Mutating a minibinder against a GNAT family acetyltransferase

An isoleucine, bulky and hydrophobic among small alanines and glycines, stands out on the helical surface considered here. It belongs to the target, an acetyltransferase (GNAT) family protein from Rhodobacterales.

Target sequence: MSRLVIRDGEPLDAGATGAILGQSVRDHRWMPQLYSEAENIAHLGRLIDLGWVRVAVDGVIRGFLAREGAYVHALYVARGARGSGIGRRLIEDAMAQVDQLELHTFEANAGARRFYLRMGFIEAERSDGARNDEGLPDIRYVWQAGRDATRARGERTGASA

Starting minibinder, 86 residues: MSEETKEKLIRYLRSLGAEPVEIVEGPSYFMLLLGPVDEEVVEKIRRVAEKYFKDYAFFVVERGGERYAYLAVALSEEPDLDLSKE

A model of the two together, with the target as the first chain:
């Protein structure tokens, strides 16, 4: 029924996208709450001004992805819209623009890890978290168009299903 | 935040040279895109936010070679805006 639209973020989207970020942080018990709601809004405003943000809209903003070239800085879906394919749509939108993507997600975030593996990312590296603000272990995931979906080791013919 | 206070805020911002070009009310914030503005007006807006609000976001954006200010203020607040200069 509804038609999800993915578009560039606009300055006034900072409120909704910052709120989505804040809610996503609050939804994970292992996640320290380091930033106020206003700080999240200002942060998203800066990312939008840099031209890094795409928003998924279905009446209201349902999610967003922020990337700098090949690096995905953030991918978040609103609490009530999770499990509806919005995250996939946002990642596929990014995949249409670049030949490779890279990101970090927290080791404790099992849902995100499953999602990225399903989207064809592979684990490249783990760290103890010394370089992130939260101080939590994280994992670097990478994706490359066409070839990484088949994996170098267990090569399958290039079907993306 | 009352509709009266929102209107007072808008009038005050206009008196400083900060014209709202877009206004959006979300669930928790009243949000304004103000401009075009110069550096002096940006500082005036920042001082208004700092003086009257505890929970706000303020930043500057550049679009089409012109500068705009984004101000989001929490709907939970009801500041007593002093319009005596008006």
């Amino acid at each position: 029924m509804s038609r999800l639209v993915i578009r560039d973020g606009e300055p006034l989207d900072a409120g909704a996208t910052g709120a989505i970020l804040g809610q996503s942080v609050r939804d994970h018990r292992w996640m320290p709450q380091l930033y106020s709601e206003a700080e999240n809004i200002a942060h998203l405003g800066r990312l939008i001004d840099l031209g890094w943000v795409r928003v998924a809209v279905d009446g209201v903003i349902r999610g967003f992805l922020a990337r700098e070239g090949a690096y995905v800085h953030a991918l978040y879906v609103a609490r009530g819209a999770r499990g509806s394919g919005i995250g996939r749509r946002l990642i596929e939108d990014a995949m249409a623009q670049v030949d490779q993507l890279e990101l970090h997600t927290f080791e404790a975030n099992a849902g995100a890890r499953r999602f990225y593996l399903r989207m064809g990312f592979i684990e490249a590296e783990r760290s103890d978290g010394a370089r992130n603000d939260e101080g939590l272990p994280d994992i670097r995931y990478v994706w490359q168009a066409g070839r990484d979906a088949t994996r170098a080791r267990g090569e399958r013919t290039g079907a993306s299903a | 935040m009352s509709e009266e206070t929102k209107e007072k805020l808008i009038r005050y911002l206009r008196s400083l040279g900060a014209e709202p070009v877009e206004i959006v009310e979300g669930p928790s914030y009243f949000m304004l895109l103000l401009g075009p503005v110069d550096e002096e007006v940006v500082e005036k807006i920042r001082r208004v936010a700092e003086k009257y609000f505890k929970d706000y976001a303020f930043f500057v954006v550049e679009r089409g070679g012109e500068r705009y200010a984004y101000l989001a203020v929490a709907l939970s607040e009801e500041p007593d805006l002093d319009l005596s200069k008006e």

All structures and effects described here are what a structure prediction model expects, and real binding may differ. Each step mutates the current lead, meaning the best design so far, and is compared with it. Residues belong to the binder unless marked as the target's.

Q: What does V24F/L33F/A57E, spread over the first three strands, do to the starting design?

A: The combination is predicted to be deleterious. It adds two aromatic rings and a negative charge, but the binder has no reliable placement on the target before or after, so contacts cannot explain the result.

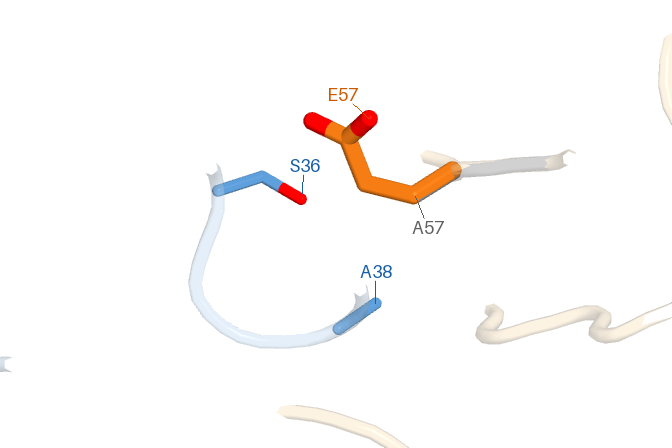
A57E near target S36 and A38, with the old binder laid onto the new pose, the old side chain gray, the new one orange and target residues blue. Dashes in these pictures mark polar contacts in a single prediction; only those that persist from model to model count as bonds in the text.

Q: How does D55F, on the third strand, fare?

A: A deleterious effect is predicted. Trading a carboxylate for a hydrophobic ring leaves the binder's position uncertain, with no dependable contacts to interpret.

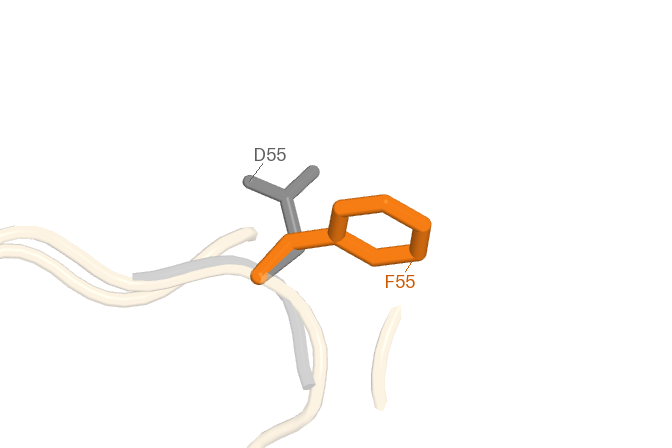
D55F, with the old binder laid onto the new pose and no target residue close enough to draw.

Q: What about A57M, on the same strand?

A: This too is predicted to be deleterious. A long, flexible side chain replaces a methyl group, and still no clear interface emerges. The starting design remains the current lead.

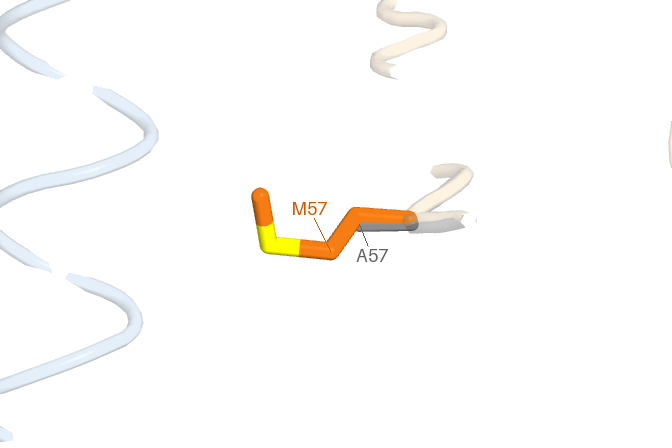
A57M, with the old binder overlaid on the new pose and no target residue in range.

Q: What follows from Y29F/M31E/E62K, on the second and third strands?

A: The set is predicted to be strongly beneficial and gives the new current lead. The binder now settles into a definite pose. F29 rests against target E37, A38 and I41, E31 forms a hydrogen bond to the backbone of target G15, and K62 just grazes target D49.

A ring without a hydroxyl may suit the nonpolar alanine and isoleucine, and glutamate accepts hydrogen bonds far more readily than methionine. Position 62 also loses a negative charge near an acidic target residue. Since the mutations arrive together, none can take the credit alone.

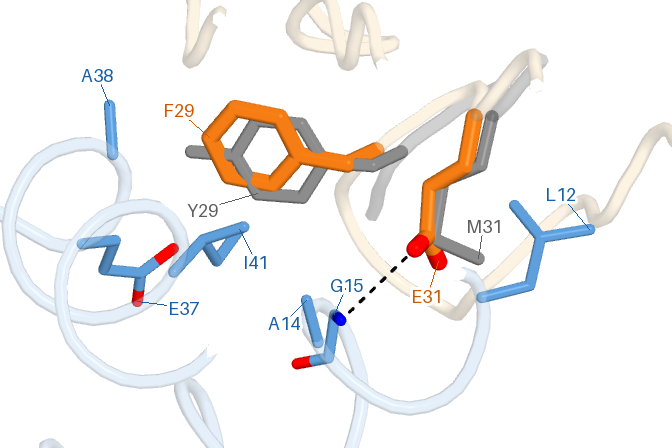
Y29F and M31E with target L12, A14, G15, E37, A38 and I41.

Q: How does the current lead respond to V24L/F29R/F59Y, one mutation on each of the first three strands?

A: The prediction is strongly deleterious. In the current lead, V24 lies against target L12, F29 covers the patch around target I41, and F59 meets target A14, A42 and G45. The variant has no dependable pose. A charge at 29 or a hydroxyl at 59 may fit these largely nonpolar contacts poorly, though the effects are not separated.

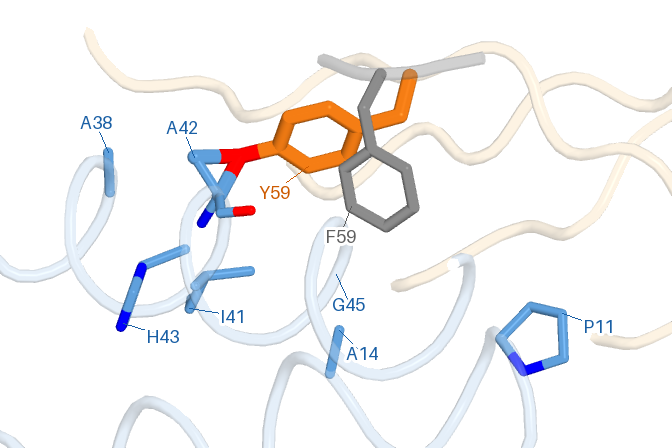
F59Y with nearby target residues, including A14, I41, A42 and G45.

Q: What happens with S28H/F29K/F59N, which alters a loop residue and the same two rings?

A: It is also predicted to be strongly deleterious. S28 only brushes target E37 beforehand, whereas both phenylalanines make substantial contact. Afterwards the binder cannot be placed reliably. Replacing two hydrophobic rings with polar side chains is a plausible cause, but the histidine may contribute.

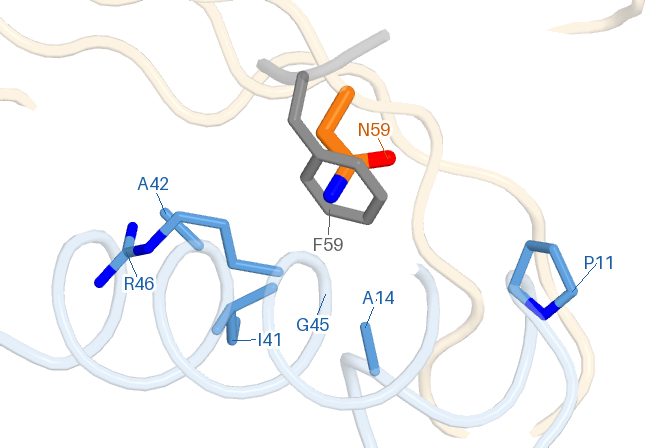
F59N with target P11, A14, I41, A42, G45 and R46.

Q: What is the effect of Y70M, on the fourth strand?

A: This single mutation is predicted to be strongly deleterious. Y70 spans target P11, L12, A14 and I41, while methionine reaches only the first two. F59 also loses its contact with target A14. The broad ring appears to bridge two helical stretches of the target in a way that a slender chain does not.

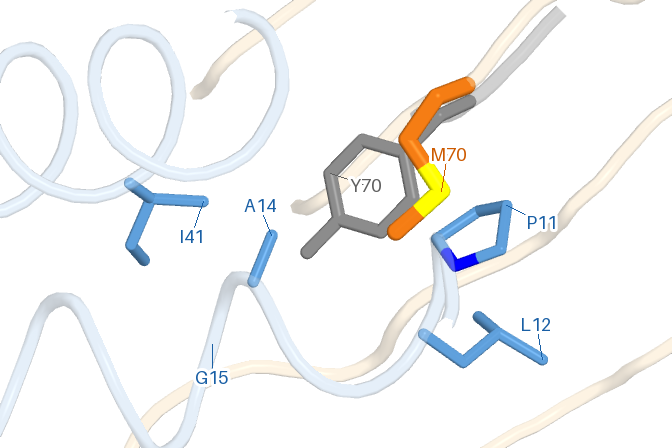
Y70M with target P11, L12, A14, G15 and I41.

Q: And V24K, on the first strand?

A: V24K is predicted to be beneficial and is carried forward. Like valine, lysine lies against target L12, but it adds a hydrogen bond to that residue's backbone. Its hydrocarbon stem probably preserves the nonpolar contact while its amino group reaches the carbonyl oxygen.

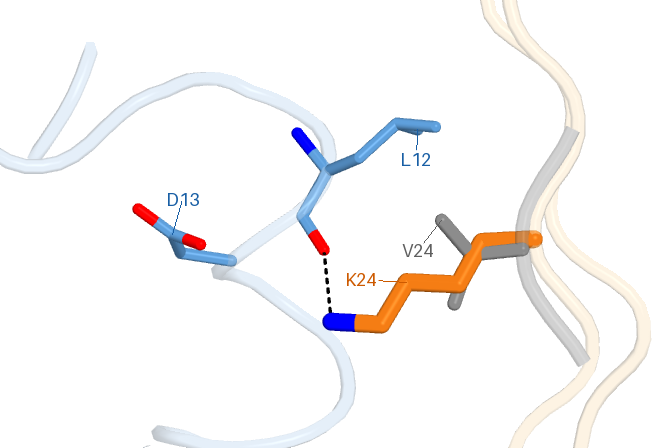
V24K beside target L12 and D13.

Q: What does A49G, in the binder's second helix, do?

A: The mutation is predicted to be beneficial, and it joins the current lead. Neither alanine nor glycine here makes a lasting contact with the target, and elsewhere F59 loses its packing against target A42. The contacts do not explain this gain.

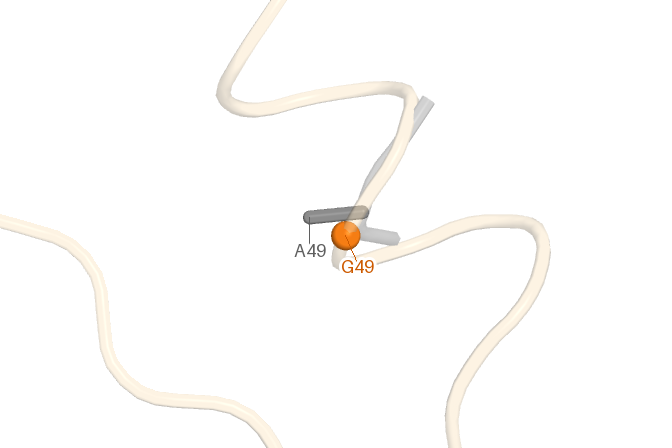
A49G in the binder, with no target residue near enough to show.

Q: How does D55A/A57V/V61L, all on the third strand, compare?

A: Together these are predicted to be deleterious. Position 55 gives up a glancing contact with target A38. Valine at 57 keeps alanine's partners, target A38, I41 and A42, and position 61 stays against target P11. However, F59 parts from target A14, and a hydrogen bond that the current lead makes from the K62 backbone to target D49 disappears. The added bulk may shift the strand.

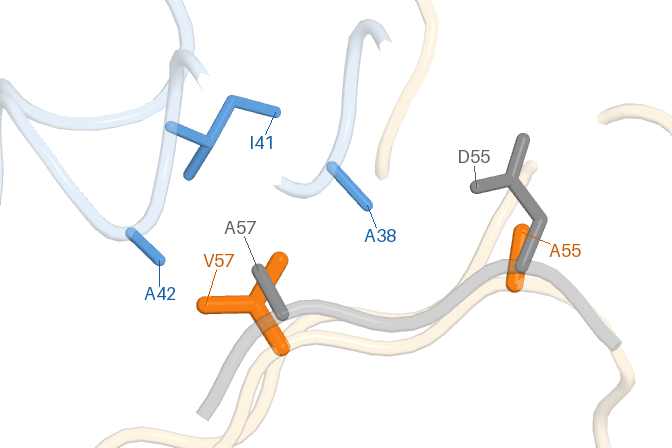
A57V and D55A with target A38, I41 and A42.

Q: What comes of K24V/L33E/K62E, which makes the sheet more negative?

A: A strongly deleterious effect is predicted. Position 24 still touches target L12 but loses its hydrogen bond, position 33 moves from target P11 to L12, and position 62 lets go of target D49. F29 also loses target A38, and Y70 loses target A14 and I41.

New contacts do not compensate: D55 hydrogen bonds to target S36 and meets target A38, while V61 meets target D49. Extra negative charge may be unwelcome at a site that already carries acidic residues.

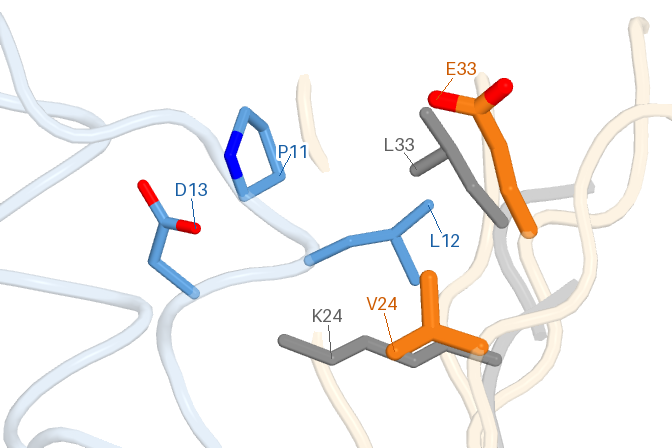
K24V and L33E with target P11, L12 and D13.

Q: What if the third strand receives Y56Q/F58P/R63P?

A: The result is predicted to be strongly deleterious. The original residues only skim target A38, A42 and P11, respectively. Glutamine keeps that light touch, neither proline holds a contact, and V61 gains one with target D49. Such small changes suggest a cause within the binder: proline lacks a backbone NH and may distort the strand that carries A57, F59 and V61.

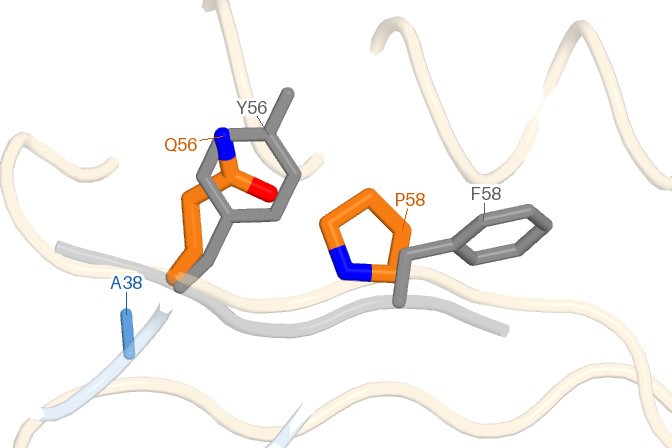
Y56Q and F58P with target A38.

Q: How does the charge reversal E31K, on the second strand, turn out?

A: It is predicted to be strongly deleterious. E31 hydrogen bonds to the backbone of target G15, and with lysine there the whole pose becomes uncertain. The likely reason is that the carboxylate accepts a bond from a backbone NH, which lysine's side chain cannot do.

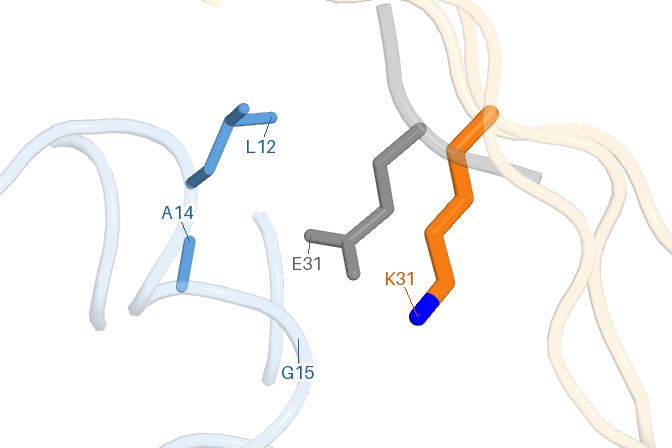
E31K with target L12, A14 and G15.

Q: What does A57V do on its own?

A: Alone, it is predicted to be deleterious. Both residues sit against target A38, I41 and A42, yet valine again costs the contact of F59 with target A14 and the K62 backbone bond to target D49. S28 gains a hydrogen bond to target E37, while E22 comes close to the like-charged target E10. Two extra methyl groups seem enough to disturb a close fit.

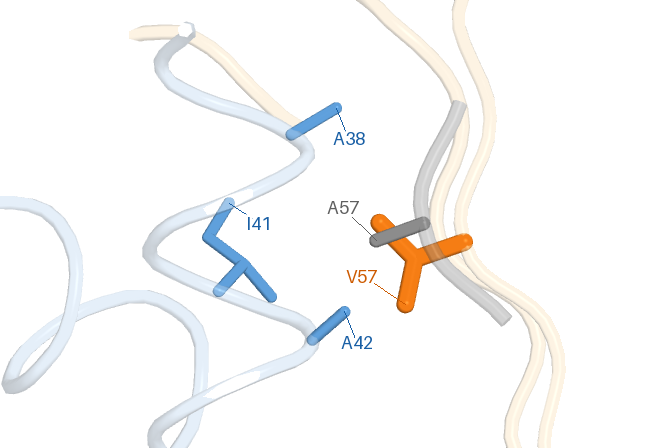
A57V with target A38, I41 and A42.

Q: What about S28R/Y56N/Y70D, in a loop and the third and fourth strands?

A: The prediction for this set is strongly deleterious. S28 and Y56 have only marginal contacts, with target E37 and A38, whereas Y70 reaches from target P11 across to I41. The variant has no settled placement. A short, charged aspartate at 70 is the likeliest cause, in keeping with Y70M, although this step does not isolate it.

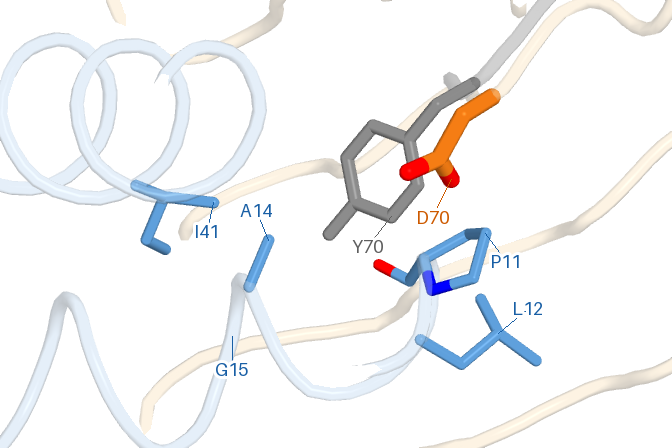
Y70D with target P11, L12, A14, G15 and I41.

Q: How does V60T, on the third strand, fare?

A: V60T is predicted to be neutral, and the current lead keeps valine. Either residue just brushes target D49, and the variant adds packing between V61 and that aspartate. Threonine has much the same branched shape as valine, which may be why it is tolerated.

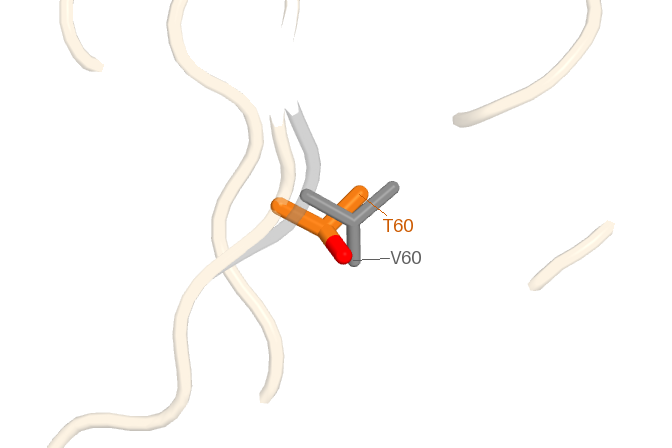
V60T, with no target residue close enough to appear.

Q: What is the outcome of L33M/D55L/A57M, on the second and third strands?

A: These mutations are predicted to be strongly deleterious. Beforehand, L33 rests on target P11, D55 grazes target A38, and A57 fits against target A38, I41 and A42. Afterwards no trustworthy pose remains. Crowding by methionine at 57 would agree with A57V, but the other mutations may share responsibility.

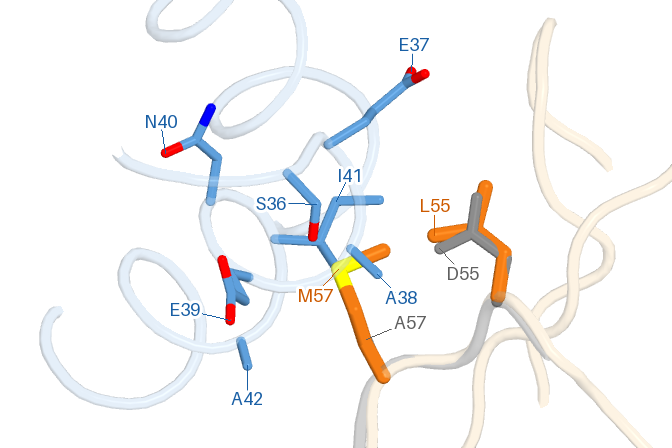
A57M and D55L with target S36 through A42, the variant laid onto the earlier design's pose.

The best design overall carries V24K/Y29F/M31E/A49G/E62K. Together these mutations are predicted to be strongly beneficial relative to the start, and the interface is modelled with confidence.

Final sequence: MSEETKEKLIRYLRSLGAEPVEIKEGPSFFELLLGPVDEEVVEKIRRVGEKYFKDYAFFVVKRGGERYAYLAVALSEEPDLDLSKE

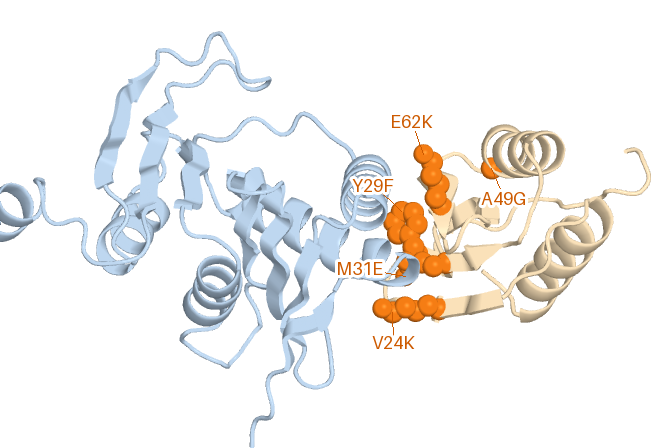
The whole final complex, with the target pale blue, the binder pale orange and side chains that differ from the start as orange spheres.

Against this target, the predictions favor a sheet that lays aromatic rings across the helices: F29 on target E37, A38 and I41, F59 on target A14 and G45, and Y70 linking target P11, L12 and A14 with I41. Among the rings, only Y70 is tested by a single mutation. Position 57 does best as a small alanine, while the aliphatic L33 and V61 cover target P11 and E22 lies against target L12.

The favored hydrogen bonds involve backbone atoms. They call for a long donor such as lysine at 24 for target L12, an acceptor such as glutamate at 31 for target G15, and a third strand placed so that the K62 backbone reaches target D49. Glycine at binder position 49 is also favored, for reasons the contacts leave open. The predictions argue against more bulk at 57, lysine at 31 and loss of the ring at 70. With less certainty, since the evidence comes from combined mutations, they also discourage polar replacements at 29 and 59, acidic residues at 33 and 62, and prolines in the third strand.